# Reading an antibody interface through its substitutions

The starting design is an antibody Fv modelled against a macro domain-containing protein from Thomasclavelia spiroformis. All structures and binding outcomes here are computed, and none comes from an assay.

Target sequence: MGFKIINGDITEIESDAIVNAANSYLRQGGGVCGAIFNKAGAKELQNECDQKGYCKPGEAIITKGYNLKAKYIIHAVGSDLS

Starting design: VH: QVQLLESGAELARPGASVKLSCKASGYTFTSYQMQWVRQRPGQGLEWIGAIFPNHGVARYSQKFKGKATLTADTSSSTASMQLSSLASEDSAVYYCARRENGKFYWGQGTSVTVSS VL: DIQMTQSPSSLSASLGGKVTITCKANQDINDFLAWYQHKPGKGPRLLIYYADDLESGISSRFSGSGSGRDYSFSISNLEPEDAATYYCLQTFYIEITFGGGTKLEIK

Numbering runs sequentially along each chain, with no antibody numbering scheme, and the binder's residues carry the label VH or VL.

The heavy chain's CDR-H2 covers the target loop residues Y25, G53 and Y54, while CDR-H1 and CDR-H3 reach helical Q51 and N47. The light chain lies against the target's helical A42, K43 and Q46, and its CDR-L3 meets the loop bearing R27 and Q28. Each mutant is built from, and compared with, the working design, meaning the best one up to that point.

## VH Y32W + VH F52I + VL F92L

VH Y32 rests on target Q51, and VH F52 on target Y25, G53 and Y54. VL F92 touches target Q28 and hydrogen-bonds through its backbone to R27. What happens when one ring grows and two become aliphatic?

Result: Predicted affinity is far lower, and the mutant cannot be placed reliably. Losing flat aromatic surfaces may matter, but the three effects cannot be separated.

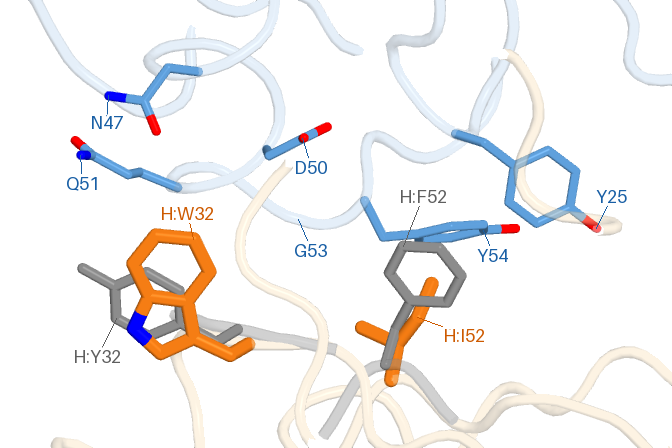
VH F52I and VH Y32W near target Y25, Q51, G53 and Y54, with old side chains gray, new ones orange and target residues blue. Throughout, dashed lines are the polar contacts of just the one model drawn; some don't hold up in repeat predictions, and the text doesn't count them.

## VH F52L + VH N54I

Close to the VH F52 ring, VH N54 touches target G53 and hydrogen-bonds to the backbone of Y54. How do two aliphatic side chains fare here?

Result: The modelled interaction gets much weaker, with no dependable binding geometry. Leucine lacks the ring and isoleucine the amide, and either loss could be responsible.

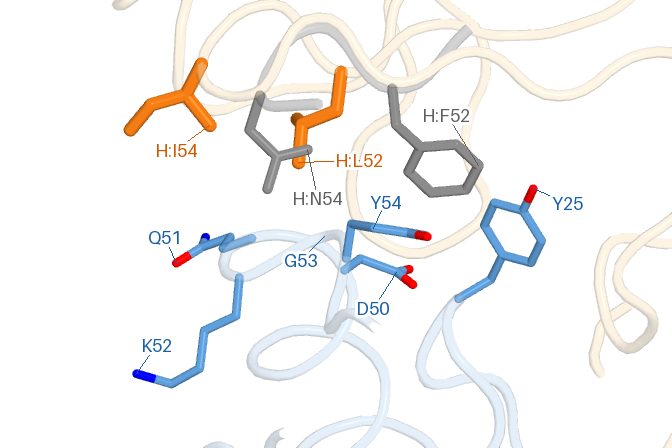
VH F52L and VH N54I beside target Y25, G53 and Y54.

## VL Y50V

VL Y50, in CDR-L2, lies against target K43. What does a compact hydrophobic residue do in its place?

Result: Predicted affinity falls steeply, and the complex becomes uncertain. An aromatic face can support a lysine's long chain and attract its charge, whereas valine is probably too short to help.

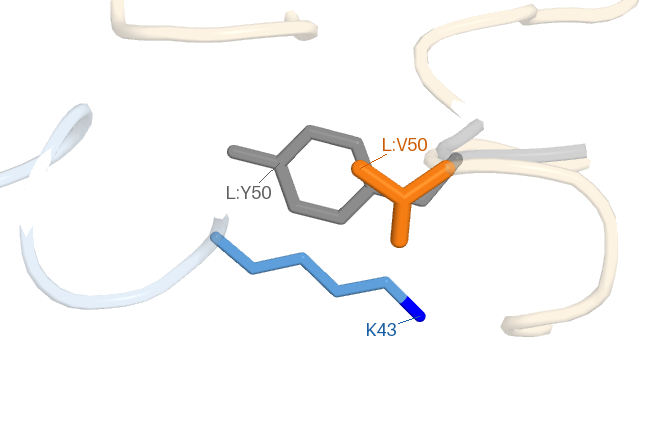
VL Y50V next to target K43.

## VH F52L + VH N54T + VL F32L

VH F52 and VH N54 meet the target around G53 and Y54, while VL F32 covers target A42, K43 and Q46. What follows from two leucines and a threonine?

Result: The modelled interaction is far weaker, and no trustworthy arrangement emerges. Both chains lose a contacting ring, so the cause cannot be assigned to one site.

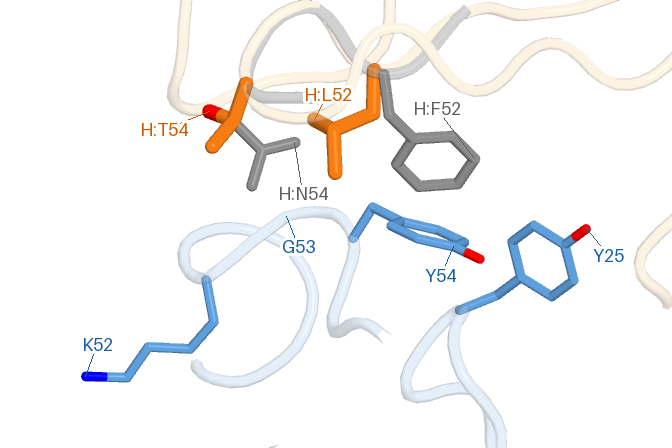
VH F52L and VH N54T overlaid on the working design's pose, near target Y25, G53 and Y54.

## VH S31N + VH N101D + VL Y93S

VH S31 grazes target D50 and Q51, VH N101 sits against target N47, and VL Y93 brushes target R27. How does this set of polar substitutions affect binding?

Result: Predicted affinity is higher, and this mutant becomes the working design. VH D101 stays against target N47 and adds a backbone hydrogen bond to it, while VL F32 gains contact with target Q28. VH N31 and VL S93 remain peripheral. The new bond may contribute, though no substitution is tested alone.

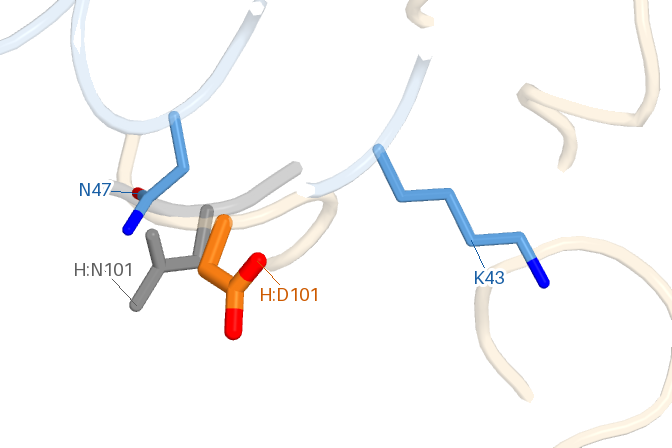
VH N101D with target K43 and N47.

## VH H55Y

VH H55 touches target Y54 and K56 and hydrogen-bonds to the Y54 backbone. What does a larger ring change?

Result: The modelled interaction gets weaker. Tyrosine touches the same residues but exchanges the backbone bond for one to target E59, and VH D101 loses its bond to target N47. The new bond apparently does not repay those losses.

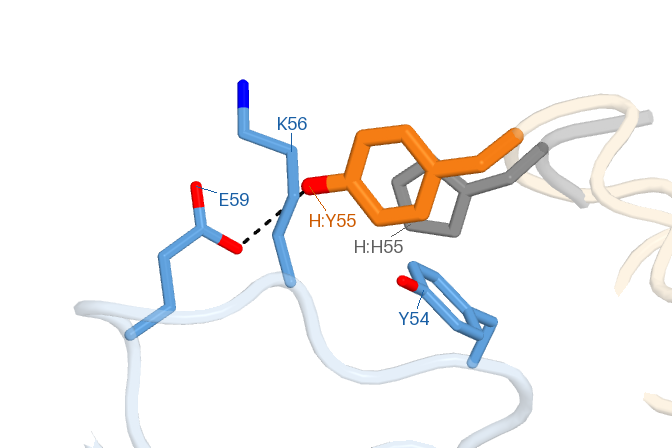
VH H55Y among target Y54, K56 and E59.

## VH N54Q + VL F32G

VH N54 now only skims target K52, G53 and Y54, while VL F32 contacts target Q28, A42, K43 and Q46. What comes of lengthening the first and removing the second side chain?

Result: Predicted affinity drops sharply, leaving the placement unresolved. Glycine would leave a broad patch uncovered, although the glutamine may also cost something.

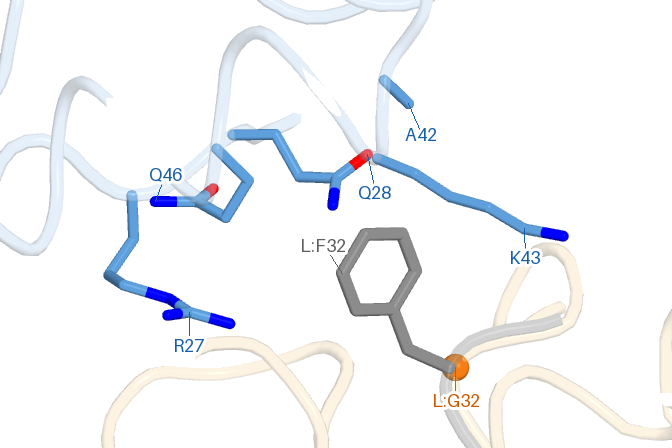
VL F32G overlaid on the working design's pose, with target Q28, A42, K43 and Q46.

## VH N54S

VH N54 has only light contact with target K52, G53 and Y54. How does serine alone compare?

Result: The modelled interaction gets much weaker, and serine makes no consistent contact with the target. So small a contact loss hardly explains this. Asparagine may help shape CDR-H2, a role that contacts would not reveal.

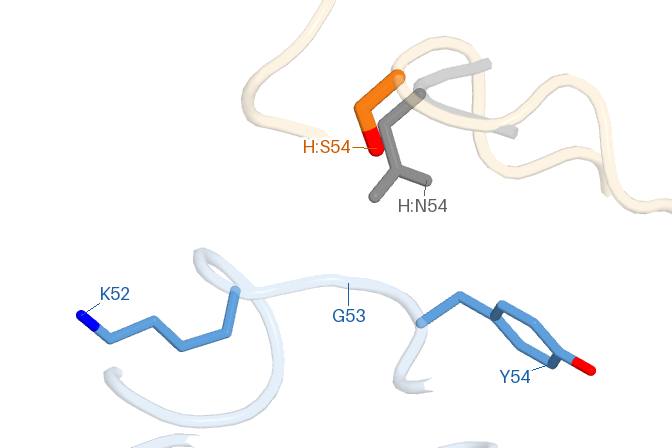
VH N54S near target K52, G53 and Y54.

## VL Y50F

VL Y50 leans on target K43. What is the effect of removing just its hydroxyl?

Result: Predicted affinity is lower. The ring still meets target K43, VL D53 gains a salt bridge to that lysine, and VH R59 hydrogen-bonds to target Y25. However, VL F32 loses target Q28 and K43, and VH D101 loses its bond to target N47. The hydroxyl may help set how the Fv sits.

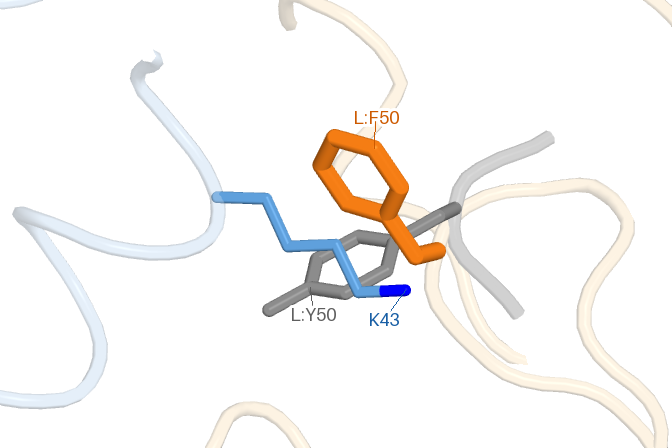
VL Y50F against target K43.

## VL F32R

VL F32 spans target Q28, A42, K43 and Q46. How does a long, charged side chain compare?

Result: The modelled interaction weakens greatly, with no credible docking. Arginine probably cannot reproduce the ring's fit, and it brings positive charge near target K43.

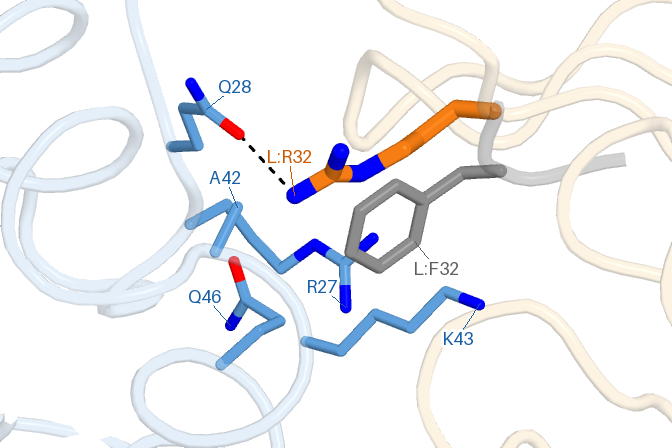
VL F32R amid target R27, Q28, A42, K43 and Q46.

## VH F52L + VL N30T + VL Y50D

VH F52 contacts target Y25, G53 and Y54, VL N30 hydrogen-bonds to target Q28 and N38, and VL Y50 meets target K43. What happens with three smaller residues, one of them acidic?

Result: Predicted affinity is much lower, and the binding mode is undetermined. Any attraction between aspartate and target K43 seems insufficient when two rings and an amide are lost together.

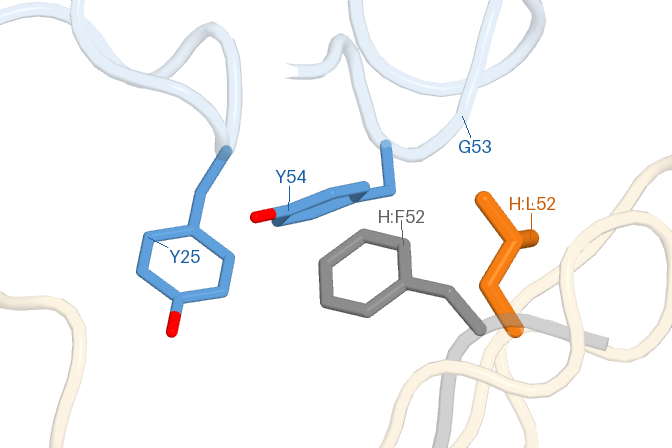
VH F52L overlaid on the working design's pose, beside target Y25, G53 and Y54.

## VL Y50S

VL Y50 presents its ring to target K43. What if the position keeps a hydroxyl without the ring?

Result: A far weaker interaction is modelled, with no reliable position on the target. Serine fares like valine, while phenylalanine costs less, suggesting that the ring matters most and the hydroxyl adds to it.

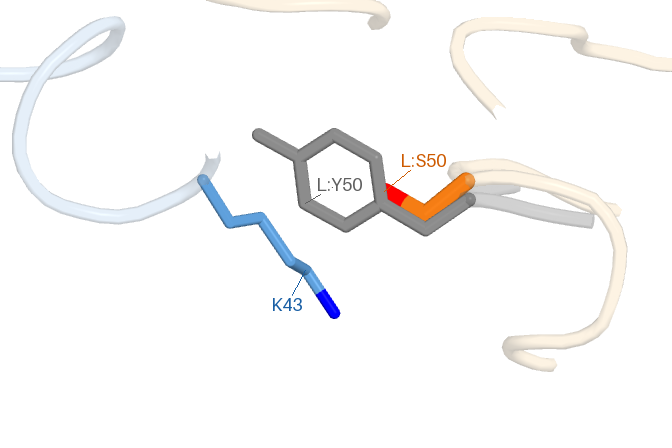
VL Y50S near target K43.

## VH N31S + VL I94T

VH N31 brushes target D50 and Q51, and VL I94 rests on target Y25. What follows from restoring the original serine and making the isoleucine position polar?

Result: Predicted affinity is far lower. Threonine still touches target Y25 and serine grazes Q51, but VH H55 loses target K56 and VH D101 loses its bond to target N47. Less hydrophobic cover for the tyrosine may contribute, though these contacts do not fully explain the drop.

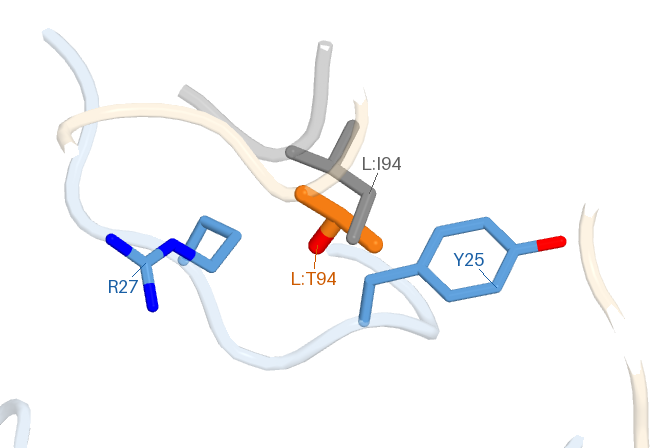
VL I94T with target Y25 and R27.

## VH A58G + VH R99Y

VH A58 has no lasting contact with the target, and VH R99 sits near target R27, another positive charge. How do glycine and tyrosine change things?

Result: The modelled interaction gets stronger, making this the working design. VH Y99 lies against target D50 and hydrogen-bonds to it, VH Q33 bonds to the D50 backbone, and VH G58 grazes target Y25. VH F52 shifts from target Y25 and Y54 toward Q51 and K52, while VH Y32 leaves Q51. Relieving repulsion and engaging D50 plausibly help, but the glycine may share the credit.

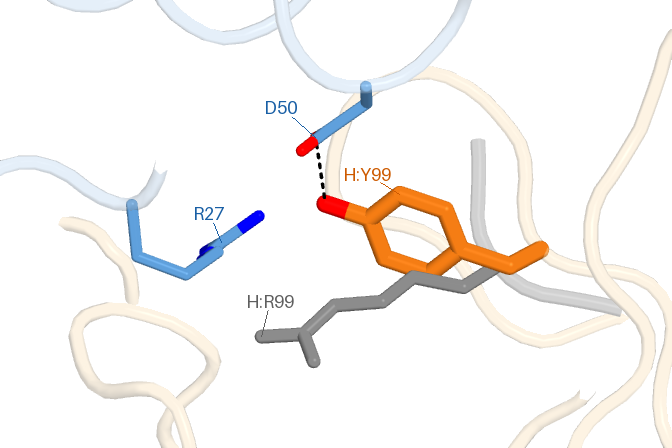
VH R99Y with target R27 and D50.

## VH H55Y in the VH G58 and Y99 background

VH H55 now touches only target Y54, without its earlier hydrogen bond. How does tyrosine fare in this setting?

Result: Predicted affinity is about unchanged, so histidine stays. Tyrosine keeps target Y54 and bonds to the K52 backbone. VH F52 trades target Q51 and K52 for Y25, and VH Q33 loses its bond to target D50. Gains and losses seem to cancel, perhaps because histidine has less to give up this time.

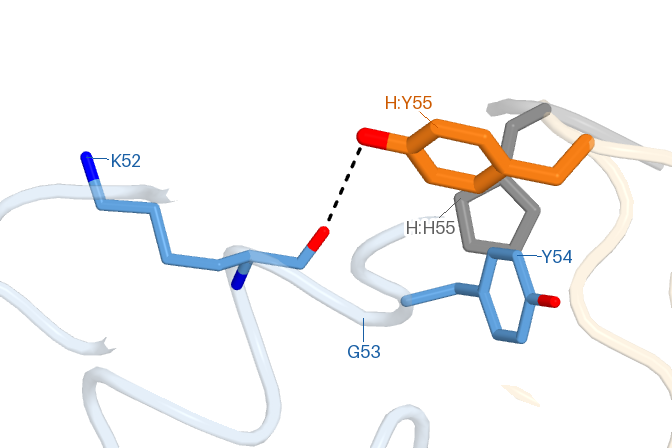
VH H55Y beside target K52, G53 and Y54.

## VL F32S

VL F32 still covers target Q28, A42, K43 and Q46. What does a small polar residue do here?

Result: The modelled interaction gets much weaker. Serine only skims target Q28, VH Q33 loses its bond to target D50, and VH F52 leaves target Q51. A salt bridge from VL D53 to target K43 and a hydrogen bond from VH Y99 to target R27 do not compensate. As with arginine, the missing ring is the likely cause.

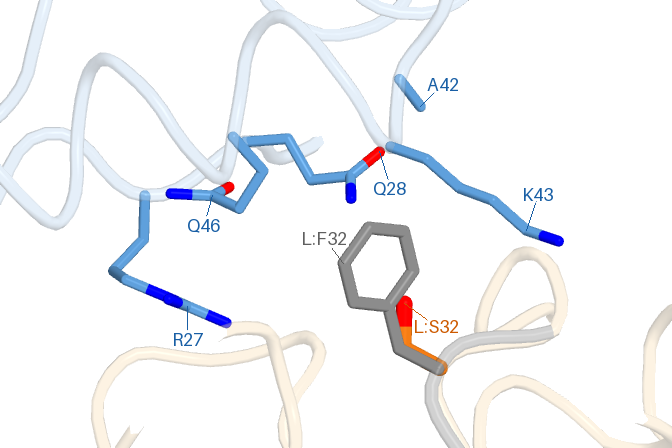
VL F32S facing target Q28, A42, K43 and Q46.

## VH F52Y + VH D101P

VH F52 lies on target Q51, K52 and G53, and VH D101 on target N47. What comes of adding a hydroxyl to one and making the other proline?

Result: Predicted affinity falls a long way. The tyrosine sits on target Y25, G53 and Y54, and proline touches target N47 and D50. VH H55 bonds to the target Y54 backbone and VH Y99 to target R27, but VH Q33 loses its D50 bond. Proline may distort CDR-H3, or the hydroxyl may displace the ring.

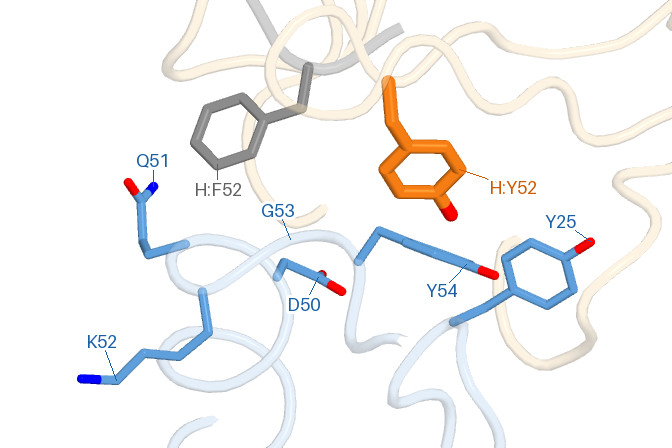
VH F52Y with target Y25, Q51, K52, G53 and Y54.

## VL I96F

VL I96, in CDR-L3, makes no persistent contact with the target. What does an aromatic side chain do there?

Result: Predicted affinity is higher, and the substitution is kept. Phenylalanine reaches target R27, probably offering a flat face to the arginine's charged group where isoleucine falls short.

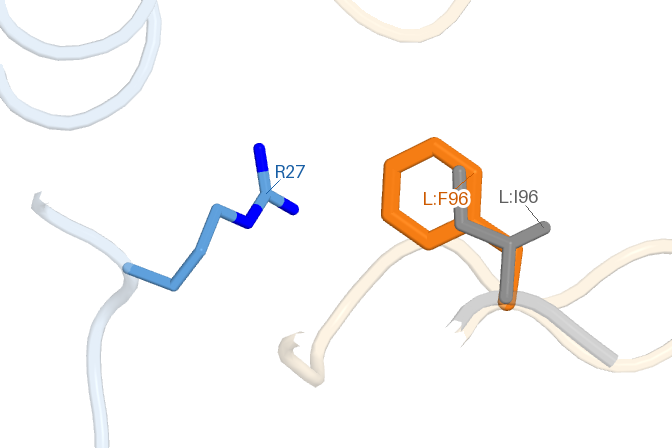
VL I96F next to target R27.

## What the target wants

The best design overall carries VH S31N + VH A58G + VH R99Y + VH N101D + VL Y93S + VL I96F. Its modelled interaction is far stronger than the starting design's, and its interface is predicted with confidence.

Final design: VH: QVQLLESGAELARPGASVKLSCKASGYTFTNYQMQWVRQRPGQGLEWIGAIFPNHGVGRYSQKFKGKATLTADTSSSTASMQLSSLASEDSAVYYCARYEDGKFYWGQGTSVTVSS VL: DIQMTQSPSSLSASLGGKVTITCKANQDINDFLAWYQHKPGKGPRLLIYYADDLESGISSRFSGSGSGRDYSFSISNLEPEDAATYYCLQTFSIEFTFGGGTKLEIK

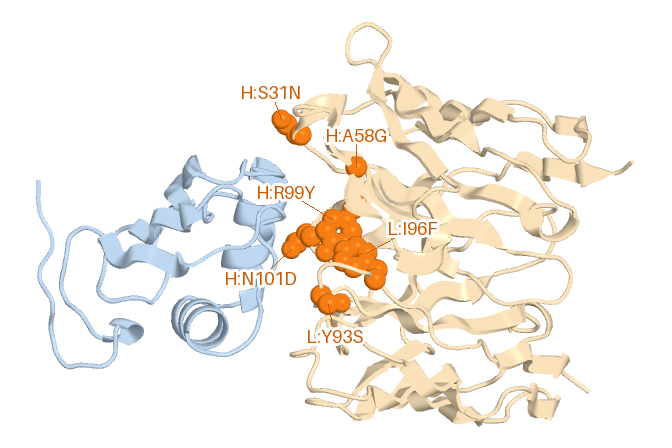
The final complex, with the target pale blue, the binder pale orange and side chains that differ from the start as orange spheres.

The predictions favor aromatic rings against the target's long polar and positive side chains: phenylalanine at VL 32 over target Q28, A42, K43 and Q46, tyrosine at VL 50 against K43, and phenylalanine at VL 96 against R27. Single substitutions support all three choices. Around them, VL N30 hydrogen-bonds to target Q28 and N38, the VL T91 backbone bonds to target R27, VL F92 meets target Q28, and hydrophobic VL I94 covers target N23, Y25 and R27.

On the heavy chain, the predictions favor VH Y99 against target D50, VH Q33 bonded to the D50 backbone, and VH D101 against target N47. They also favor keeping VH F52 on target G53, though the evidence for VH 52, 99 and 101 comes only from combined substitutions. VH H55 and VH V57 cover target Y54, VH R59 meets target Y25, and VH 54 prefers asparagine despite its sparse contacts.

The predictions argue against removing the rings at VL 32 and VL 50, shortening VH N54, and, more tentatively, placing positive charge near target R27 or K43. New hydrogen bonds and salt bridges are a poor guide by themselves, since several mutants gain them while losing predicted affinity.